# Reading a nanobody interface on a carrier domain

The surface this nanobody covers is mostly helical, with exposed hydrophobic side chains, several acidic ones and adjoining loops. It belongs to a carrier domain-containing protein from Paenibacillaceae.

Target sequence: MKMEKIQELKQFIVQVCTEKMNMDAPGEIDETAAVEAAYNLDSISMFELIVNLEEKYGLKVPDADIEKIGKMNVAELCAYLTGQTVGHE

Starting nanobody: QWQLVESGGGLVQAGGSLRLSCTASGFPVSIGVMGWYRQTAGNEREWVALIASNGRTIYADSVKGRFTISRDNAKNTVYLQMNSLKPEDTAVYYCTAYVRPRGGPKETYWGQGTPVTVSS

Predicted complex (target, then binder):
């Protein structure tokens, strides 16, 4: 059910890494690993990704959640982003 | 040619304040993520505060409420206001930028570092 949303998120992360960060994006990732580790992001590049996610998903990540996001895997991050962007039932 | 120059470090008593400055040459400070990292002897550099191109800021837990990052585009300078300093804040502070000058690849730029010593 959420596979399509997870694949959309993964495609967007690769797009941000390659187009906005000039990074080689891994062709395969361990989807159980934290996003930060899976995509080889440091704190500054992870912050760049977060700013782009806020724009794409139409949300503001609370400051308390910023360090947590890098530790989520892609499924957890997808749930976070879609739960934050859904303002209806 | 692409440079970040830090200034404002020094010796200060615990509870005191310092303002670090980072002036960029060759690119505007507004076009990417800029920030401050610090390094104590024998350790890796750790991030302290970051400011994104849209002005969003983030702080390490150890400095929240005490440090403020800001940007002055007219002076092409990023600041770190450090208040209520503790001996644990003793480190070399580095300015950093993650930017794409002139549409090329994004790169990480570092300053030379400015030492801060907080005496007890």
């Amino acid at each position: 059910m959420k596979m399509e949303k997870i694949q959309e998120l993964k495609q967007f992360i690769v797009q941000v890494c390659t187009e906005k960060m000039n990074m080689d994006a891994p062709g395969e990732i361990d989807e159980t690993a934290a996003v930060e580790a899976a995509y080889n992001l440091d704190s500054i590049s992870m912050f760049e990704l977060i700013v782009n996610l806020e724009e794409k998903y139409g949300l503001k990540v609370p400051d308390a959640d910023i360090e947590k996001i890098g530790k989520m895997n892609v499924a957890e991050l997808c749930a976070y982003l879609t739960g934050q962007t859904v303002g209806h039932e | 040619q692409w440079q970040l120059v830090e200034s404002g470090g020094g010796l200060v008593q615990a509870g005191g304040s310092l303002r670090l400055s980072c002036t960029a040459s060759g690119f505007p400070v507004s076009i990417g993520v800029m920030g401050w990292y610090r390094q104590t002897a024998g350790n890796e550099r750790e991030w302290v505060a970051l400011i994104a191109s849209n002005g969003r800021t983030i702080y390490a837990d150890s400095v929240k409420g005490r440090f403020t990052i800001s940007r002055d585009n007219a002076k092409n300078t990023v600041y770190l206001q450090m208040n209520s300093l503790k001996p644990e804040d003793t480190a070399v502070y580095y300015c950093t930028a993650y930017v794409r000058p002139r549409g090329g690849p994004k790169e990480t730029y570092w300053g030379q570092g400015t030492p801060v010593t907080v005496s007890s």

The target's M21, I44, F47 and V51 offer nonpolar packing, while its E48, E54 and D63 carry negative charge. Numbering is sequential along each chain, not an antibody scheme, and mutated positions are always the binder's. Nothing here is measured: structures and binding effects alike are computed.

## 1. Position 106

In CDR3, K106 rests against target M21 and hydrogen-bonds to the backbone of target K20. Would K to D at position 106 hurt binding?

No, the prediction shows no real effect, and the starting design remains our reference, the best so far. Aspartate keeps no lasting contact, suggesting that the lysine contributes little in this setting.

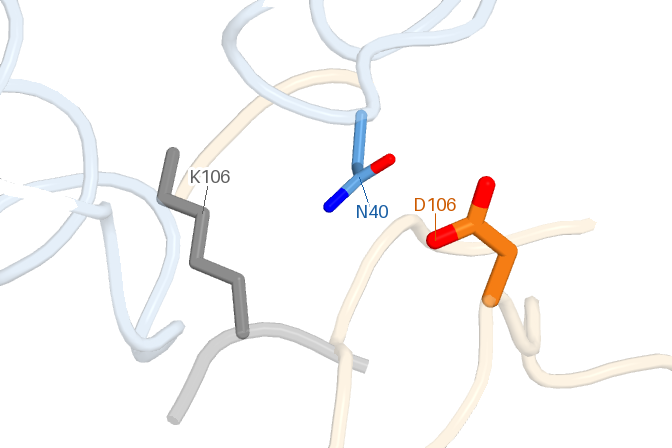
K to D at position 106 near target N40, with the old binder laid onto the new pose (old side chain gray, new orange, target blue). Throughout, dashed lines are the polar contacts of just the one model drawn; a bond that most other predictions lack is treated as absent in the text.

## 2. Position 105

Next door, P105 only grazes target N22. A quick check on P to N at position 105: gain, loss, or wash?

A predicted wash, so the reference stays. Asparagine finds no steady partner, and binder R56 now lies near the like charge of target K60. There was probably little contact to lose.

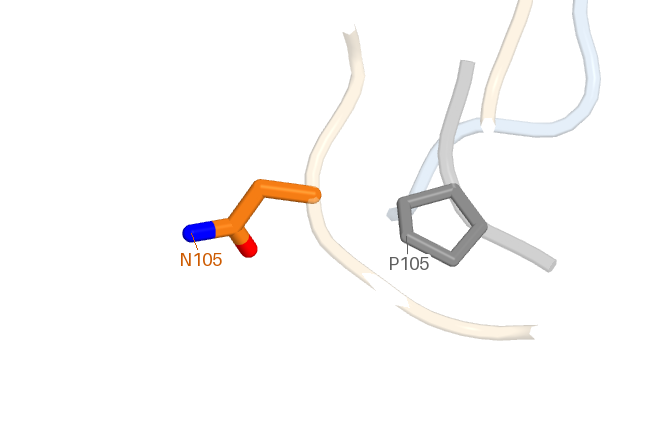
P to N at position 105, with the old binder laid onto the new pose and no target residue close enough to draw.

## 3. Position 98

Y98 in CDR3 lies against target I44 and S45. Is binding up, down, or flat after Y to N at position 98?

Up, by prediction, and this mutant becomes the reference. Asparagine keeps target I44 and trades S45 for M21. A smaller residue may let the loop settle differently, though the contacts offer no clear explanation.

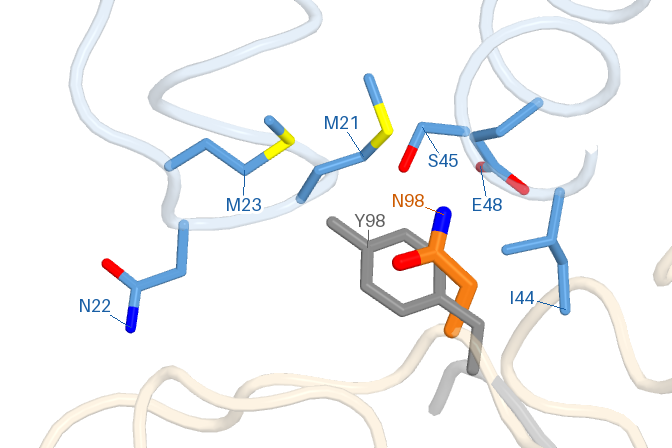
Y to N at position 98, with target M21, I44, S45 and E48.

## 4. Positions 32 and 54

G32 in CDR1 brushes target E48, and N54 in CDR2 brushes target V51. Would G to A at position 32 with N to Y at position 54 hurt?

Yes, it is predicted to hurt badly. The mutant cannot be placed reliably on the target. Both mutations add bulk, so crowding is plausible, but neither can be singled out.

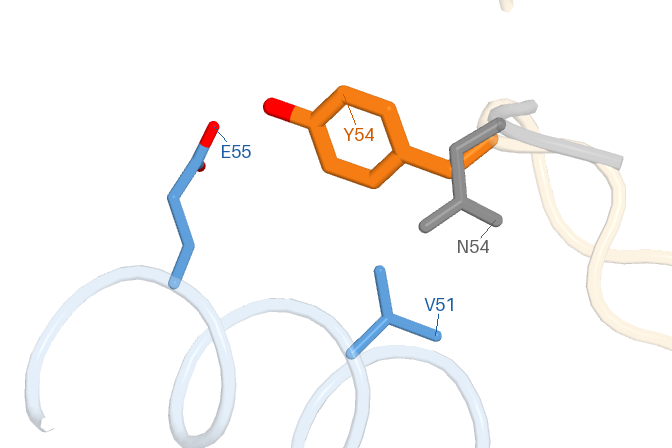
N to Y at position 54 near target V51 and E55, with the mutant laid onto the earlier design's pose.

## 5. Position 56

R56 in CDR2 forms salt bridges with target E54 and D63, leans on F47 and hydrogen-bonds to the V61 backbone. R to K at position 56: gain, loss, or wash?

A predicted loss. Lysine keeps the bridge to target E54 and meets V51, but drops the other contacts, while binder N98 gains a hydrogen bond to target S45. Charge alone seems insufficient: arginine's broad guanidinium group can engage several partners at once.

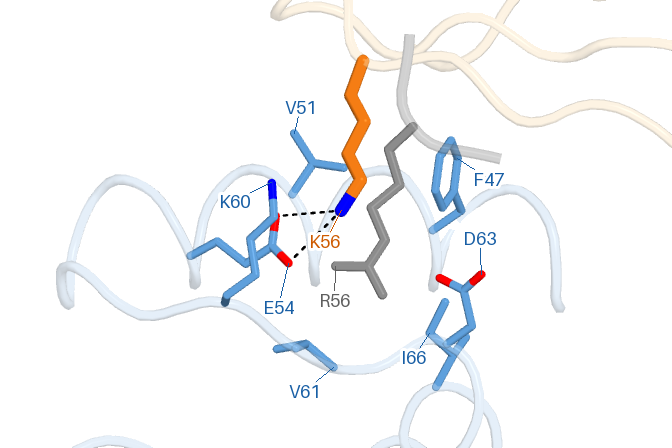
R to K at position 56, with target F47, V51, E54, V61 and D63.

## 6. Positions 50, 56 and 100

Besides R56 and its network, consider L50 in CDR2, against target I44 and F47, and R100 in CDR3, which hydrogen-bonds with target M21 and N22 and touches M23. Up, down, or flat after L to F at position 50, R to G at position 56 and R to F at position 100?

Far down in the prediction, with no trustworthy binding geometry. Losing R56's salt bridges is a likely contributor, although the three mutations cannot be separated.

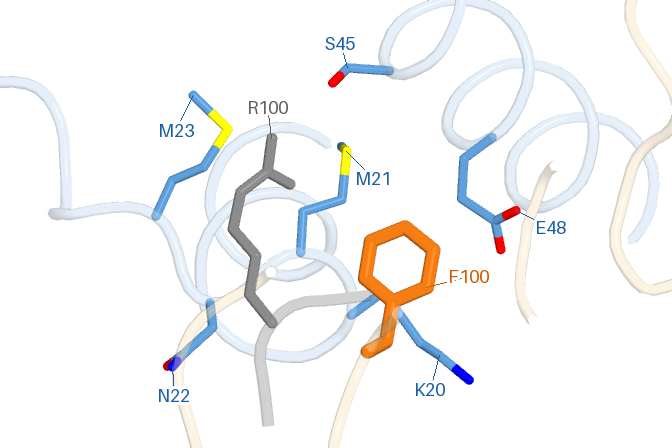
R to F at position 100, with target K20, M21, N22 and M23.

## 7. Positions 56, 98 and 106

R56 bridges target E54 and D63, N98 contacts target M21 and I44, and K106 now skims target N22 and D24. Would R to V at position 56, N to I at position 98 and K to L at position 106 hurt?

Yes, predicted binding falls sharply, and no dependable pose emerges. All three replacements are hydrophobic, and valine's inability to pair with the target's acids may be part of the cost.

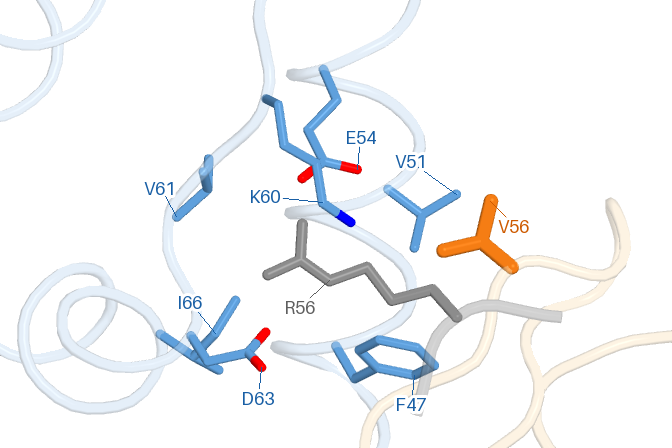
R to V at position 56, with target F47, E54, V61 and D63.

## 8. Positions 57, 58 and 98

In CDR2, T57 grazes target F47 and D63, and I58 presses on F47 and I66. Binder N98 still meets target M21 and I44. T to I at position 57, I to A at position 58 and N to Y at position 98: gain, loss, or wash?

A computed gain, and all three enter the reference. I57 only brushes target D63, A58 keeps target F47, and Y98 spans target M21, I44, S45 and E48. Framework Y37 and W47 gain hydrogen bonds to target S43 and E67, respectively. The binder appears to reseat itself, so tyrosine's return need not be what helps.

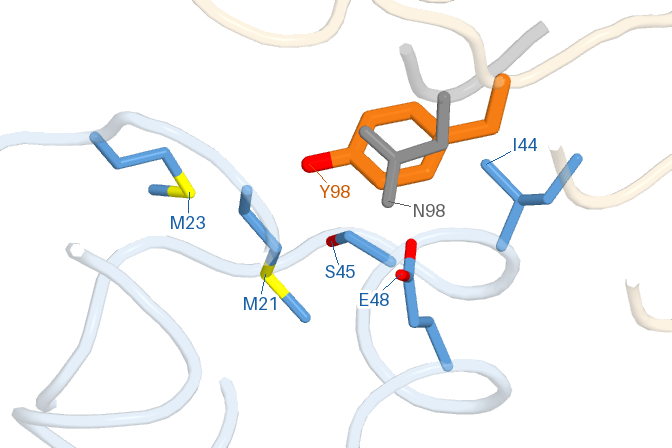
N to Y at position 98, with target M21, I44, S45 and E48.

## 9. Positions 57 and 106

I57 hardly reaches target D63. Binder K106 now forms a salt bridge with target E48 and holds M21 through packing and a backbone hydrogen bond. Up, down, or flat after I to T at position 57 and K to Y at position 106?

Down, the prediction says. Threonine grazes target F47 and D63, and tyrosine grazes K20 and M21. Losing the lysine's contacts seems the likelier cause.

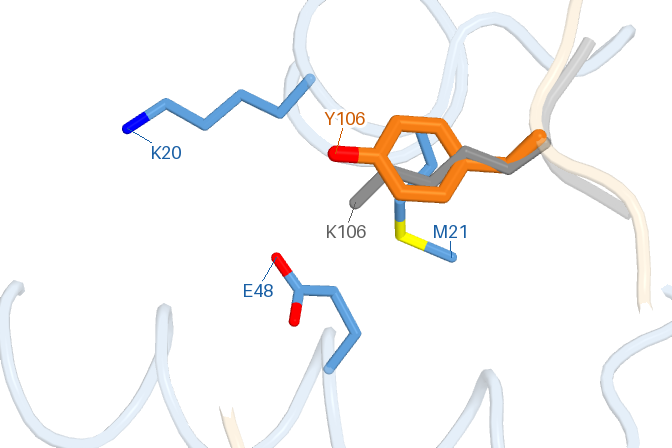
K to Y at position 106, with target K20, M21 and E48.

## 10. Positions 98 and 100

Y98 covers target M21, I44, S45 and E48, while R100 rests on target N22. Would Y to F at position 98 with R to Q at position 100 hurt?

No, it is actually expected to help, and the reference takes both. Phenylalanine keeps the same four partners, and glutamine lightly touches target M21 and N22. Shedding a hydroxyl may suit this partly nonpolar patch, but either mutation could be responsible.

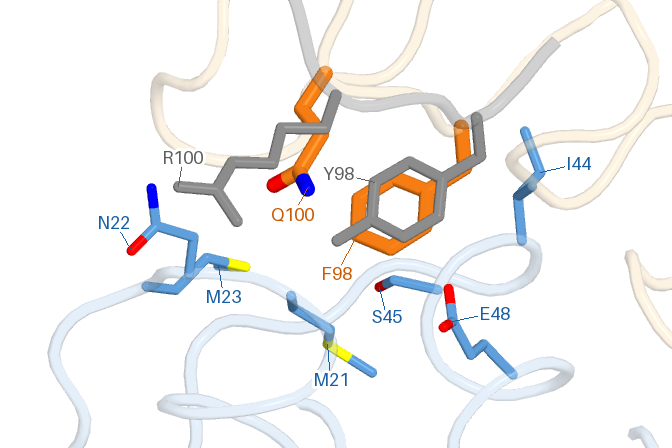
Y to F at position 98 and R to Q at position 100, with target M21, N22, I44, S45 and E48.

## 11. Positions 52, 96 and 104

A52 in CDR2 contacts target F47. In CDR3, T96 contacts target I44, and the G104 backbone hydrogen-bonds to target N22. A to S at position 52, T to M at position 96 and G to S at position 104: gain, loss, or wash?

A large predicted loss. S52 and M96 keep their partners, but S104 lets go. Binder P105 also leaves target M23, and K106 loses its backbone bond to target M21. Perhaps the loop needs glycine's flexibility, though that mutation is not tested alone.

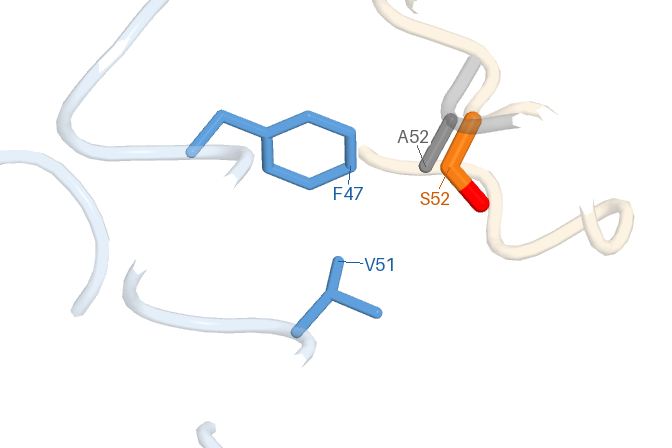
A to S at position 52, with target F47 and V51.

## 12. Positions 98, 101 and 106

F98 covers the patch around target I44, P101 in CDR3 has no stable partner, and K106 holds target M21 and E48. Up, down, or flat after F to Y at position 98, P to R at position 101 and K to Y at position 106?

Far down, as modelled. Y98 keeps the patch, R101 finds nothing, and Y106 lies on target K20 and M21 without the E48 salt bridge. That missing bridge and the loss of proline's rigidity may both matter.

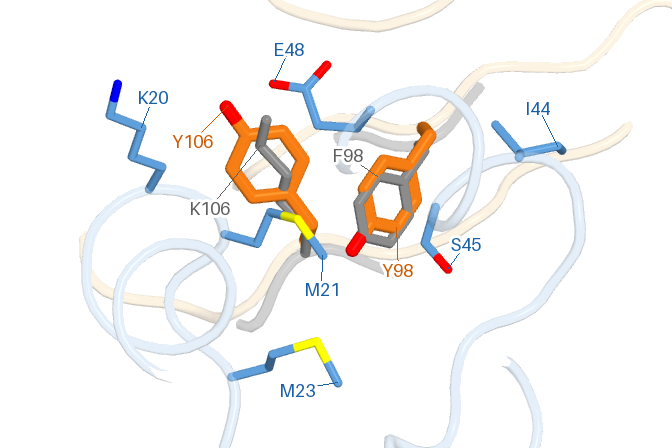
F to Y at position 98 and K to Y at position 106, with target K20, M21, I44 and E48.

## 13. Position 58

A58 touches just target F47. Would A to I at position 58 hurt?

Yes, it is predicted to hurt greatly. Isoleucine adds contact with target I66, yet the backbone of binder Y59 loses its hydrogen bond to target D63, and CDR3 loses some packing on target E48 and M23. The larger side chain probably props the binder out of position, which suggests alanine contributed to mutant 8's gain.

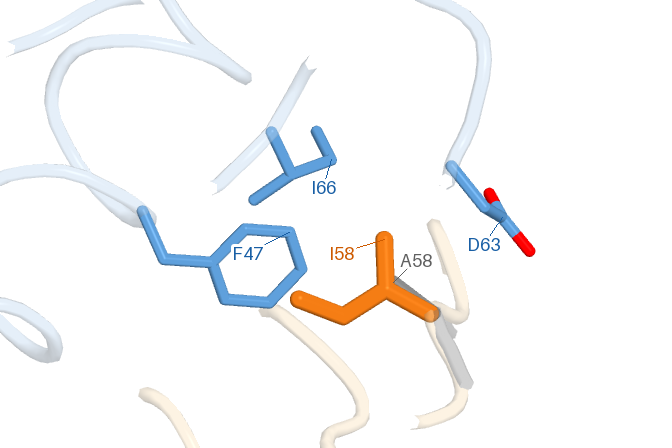
A to I at position 58, with target F47, D63 and I66.

## 14. Positions 50 and 108

L50 sits on target F47, while T108 in CDR3 hydrogen-bonds to target D42 and touches I44. L to K at position 50 with T to V at position 108: gain, loss, or wash?

A heavy computed loss. Lysine does bridge to target E67, bond to the S43 backbone and lie along I44 and F47, while valine keeps I44 but loses D42. Burying a charge among hydrophobic residues, removing threonine's hydrogen bond, or both may outweigh the new contacts.

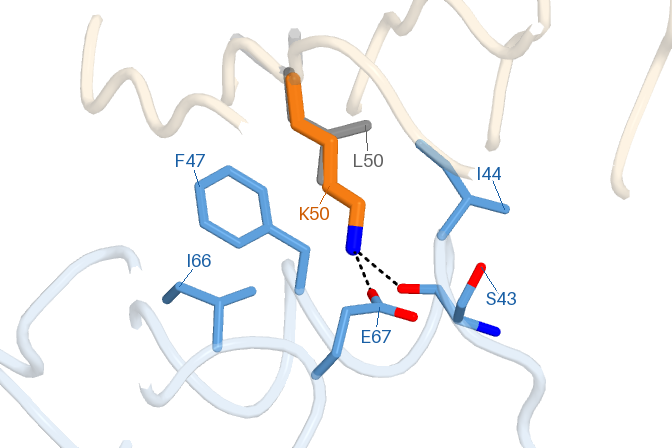
L to K at position 50, with target S43, I44, F47 and E67.

## 15. Positions 100 and 106

Q100 skims target M21 and N22, and K106 engages target M21 and E48. Up, down, or flat after Q to R at position 100 and K to Y at position 106?

Steeply down, by prediction. Arginine only grazes target N22, and tyrosine keeps M21 but not E48. Binder W47 also loses its hydrogen bond to target E67. The salt bridge is again a suspect, though not an isolated one.

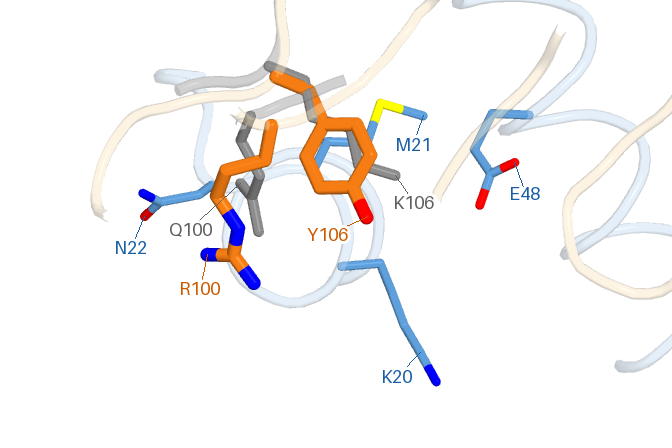
Q to R at position 100 and K to Y at position 106, with target K20, M21, N22 and E48.

## 16. Position 106

Take K106 alone, with its hold on target M21 and E48. Would K to L at position 106 hurt?

Yes, it is predicted to hurt. Leucine preserves both the packing and the backbone bond with target M21, but loses E48, which points to the value of the positive charge. That also fits mutant 1, where the lysine had no such bridge to lose.

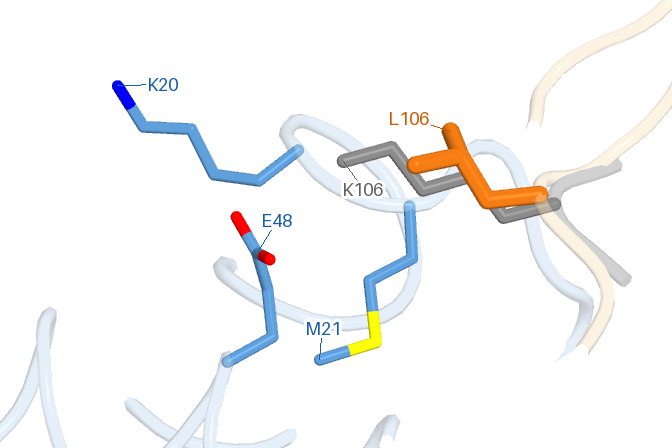
K to L at position 106, with target K20, M21 and E48.

## 17. Positions 28 and 107

Neither P28 in CDR1 nor E107 in CDR3 makes lasting contact with the target. P to I at position 28 with E to K at position 107: gain, loss, or wash?

A predicted gain, giving a new reference. Neither new residue has a steady partner either. Binder T108 gains packing on target D42, while Y37 loses its bond to target S43 and K106 its packing on target E48. These contacts do not explain the result, though a more positive binder may suit this acidic surface.

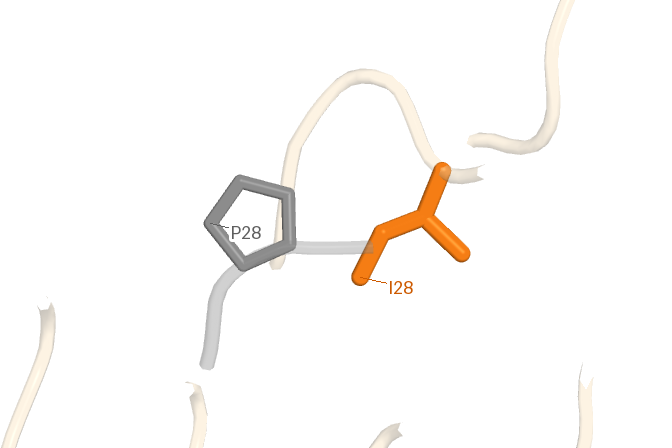
P to I at position 28, with the old binder laid onto the new pose and no target residue close enough to draw.

## 18. Position 58

A58 still rests on target F47. Up, down, or flat after A to N at position 58?

Down, in the prediction. Asparagine reaches target I66, and despite some new contacts elsewhere, binder Y59 loses its backbone bond to target D63. A polar and a nonpolar replacement now share this pattern, so size is the likely problem.

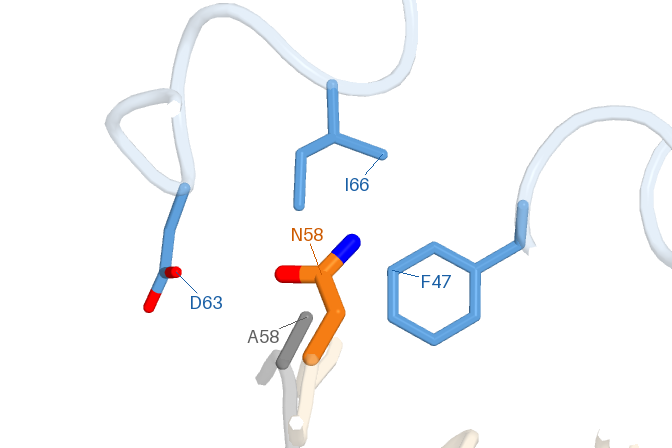
A to N at position 58, with target F47, D63 and I66.

## What this target wants

The best design is mutant 17, predicted to be far better than the start. It carries I28, I57, A58, F98, Q100 and K107.

Final sequence: QWQLVESGGGLVQAGGSLRLSCTASGFIVSIGVMGWYRQTAGNEREWVALIASNGRIAYADSVKGRFTISRDNAKNTVYLQMNSLKPEDTAVYYCTAFVQPRGGPKKTYWGQGTPVTVSS

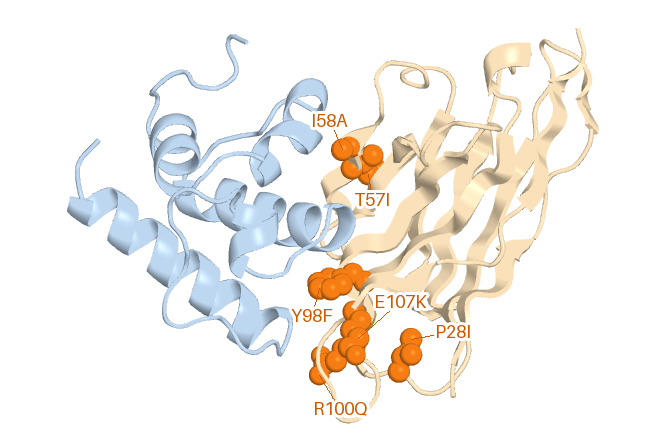
The final complex, with the target pale blue, the binder pale orange and side chains that differ from the start as orange spheres.

The predictions favor uncharged packing over the target's M21, I44 and F47, supplied by binder residues including V33, L50 and F98. Around it they favor positive side chains: arginine at position 56 for target E54 and D63, and lysine at position 106 for target E48. Position 58 does best as a small alanine. Evidence for keeping binder G104 and T108, which hydrogen-bond to target N22 and D42, comes only from combined mutations.

The predictions argue against replacing R56, enlarging A58 or removing K106's charge once it pairs with the target. Less certainly, they disfavor a charge at position 50 and added bulk at positions 32 and 54.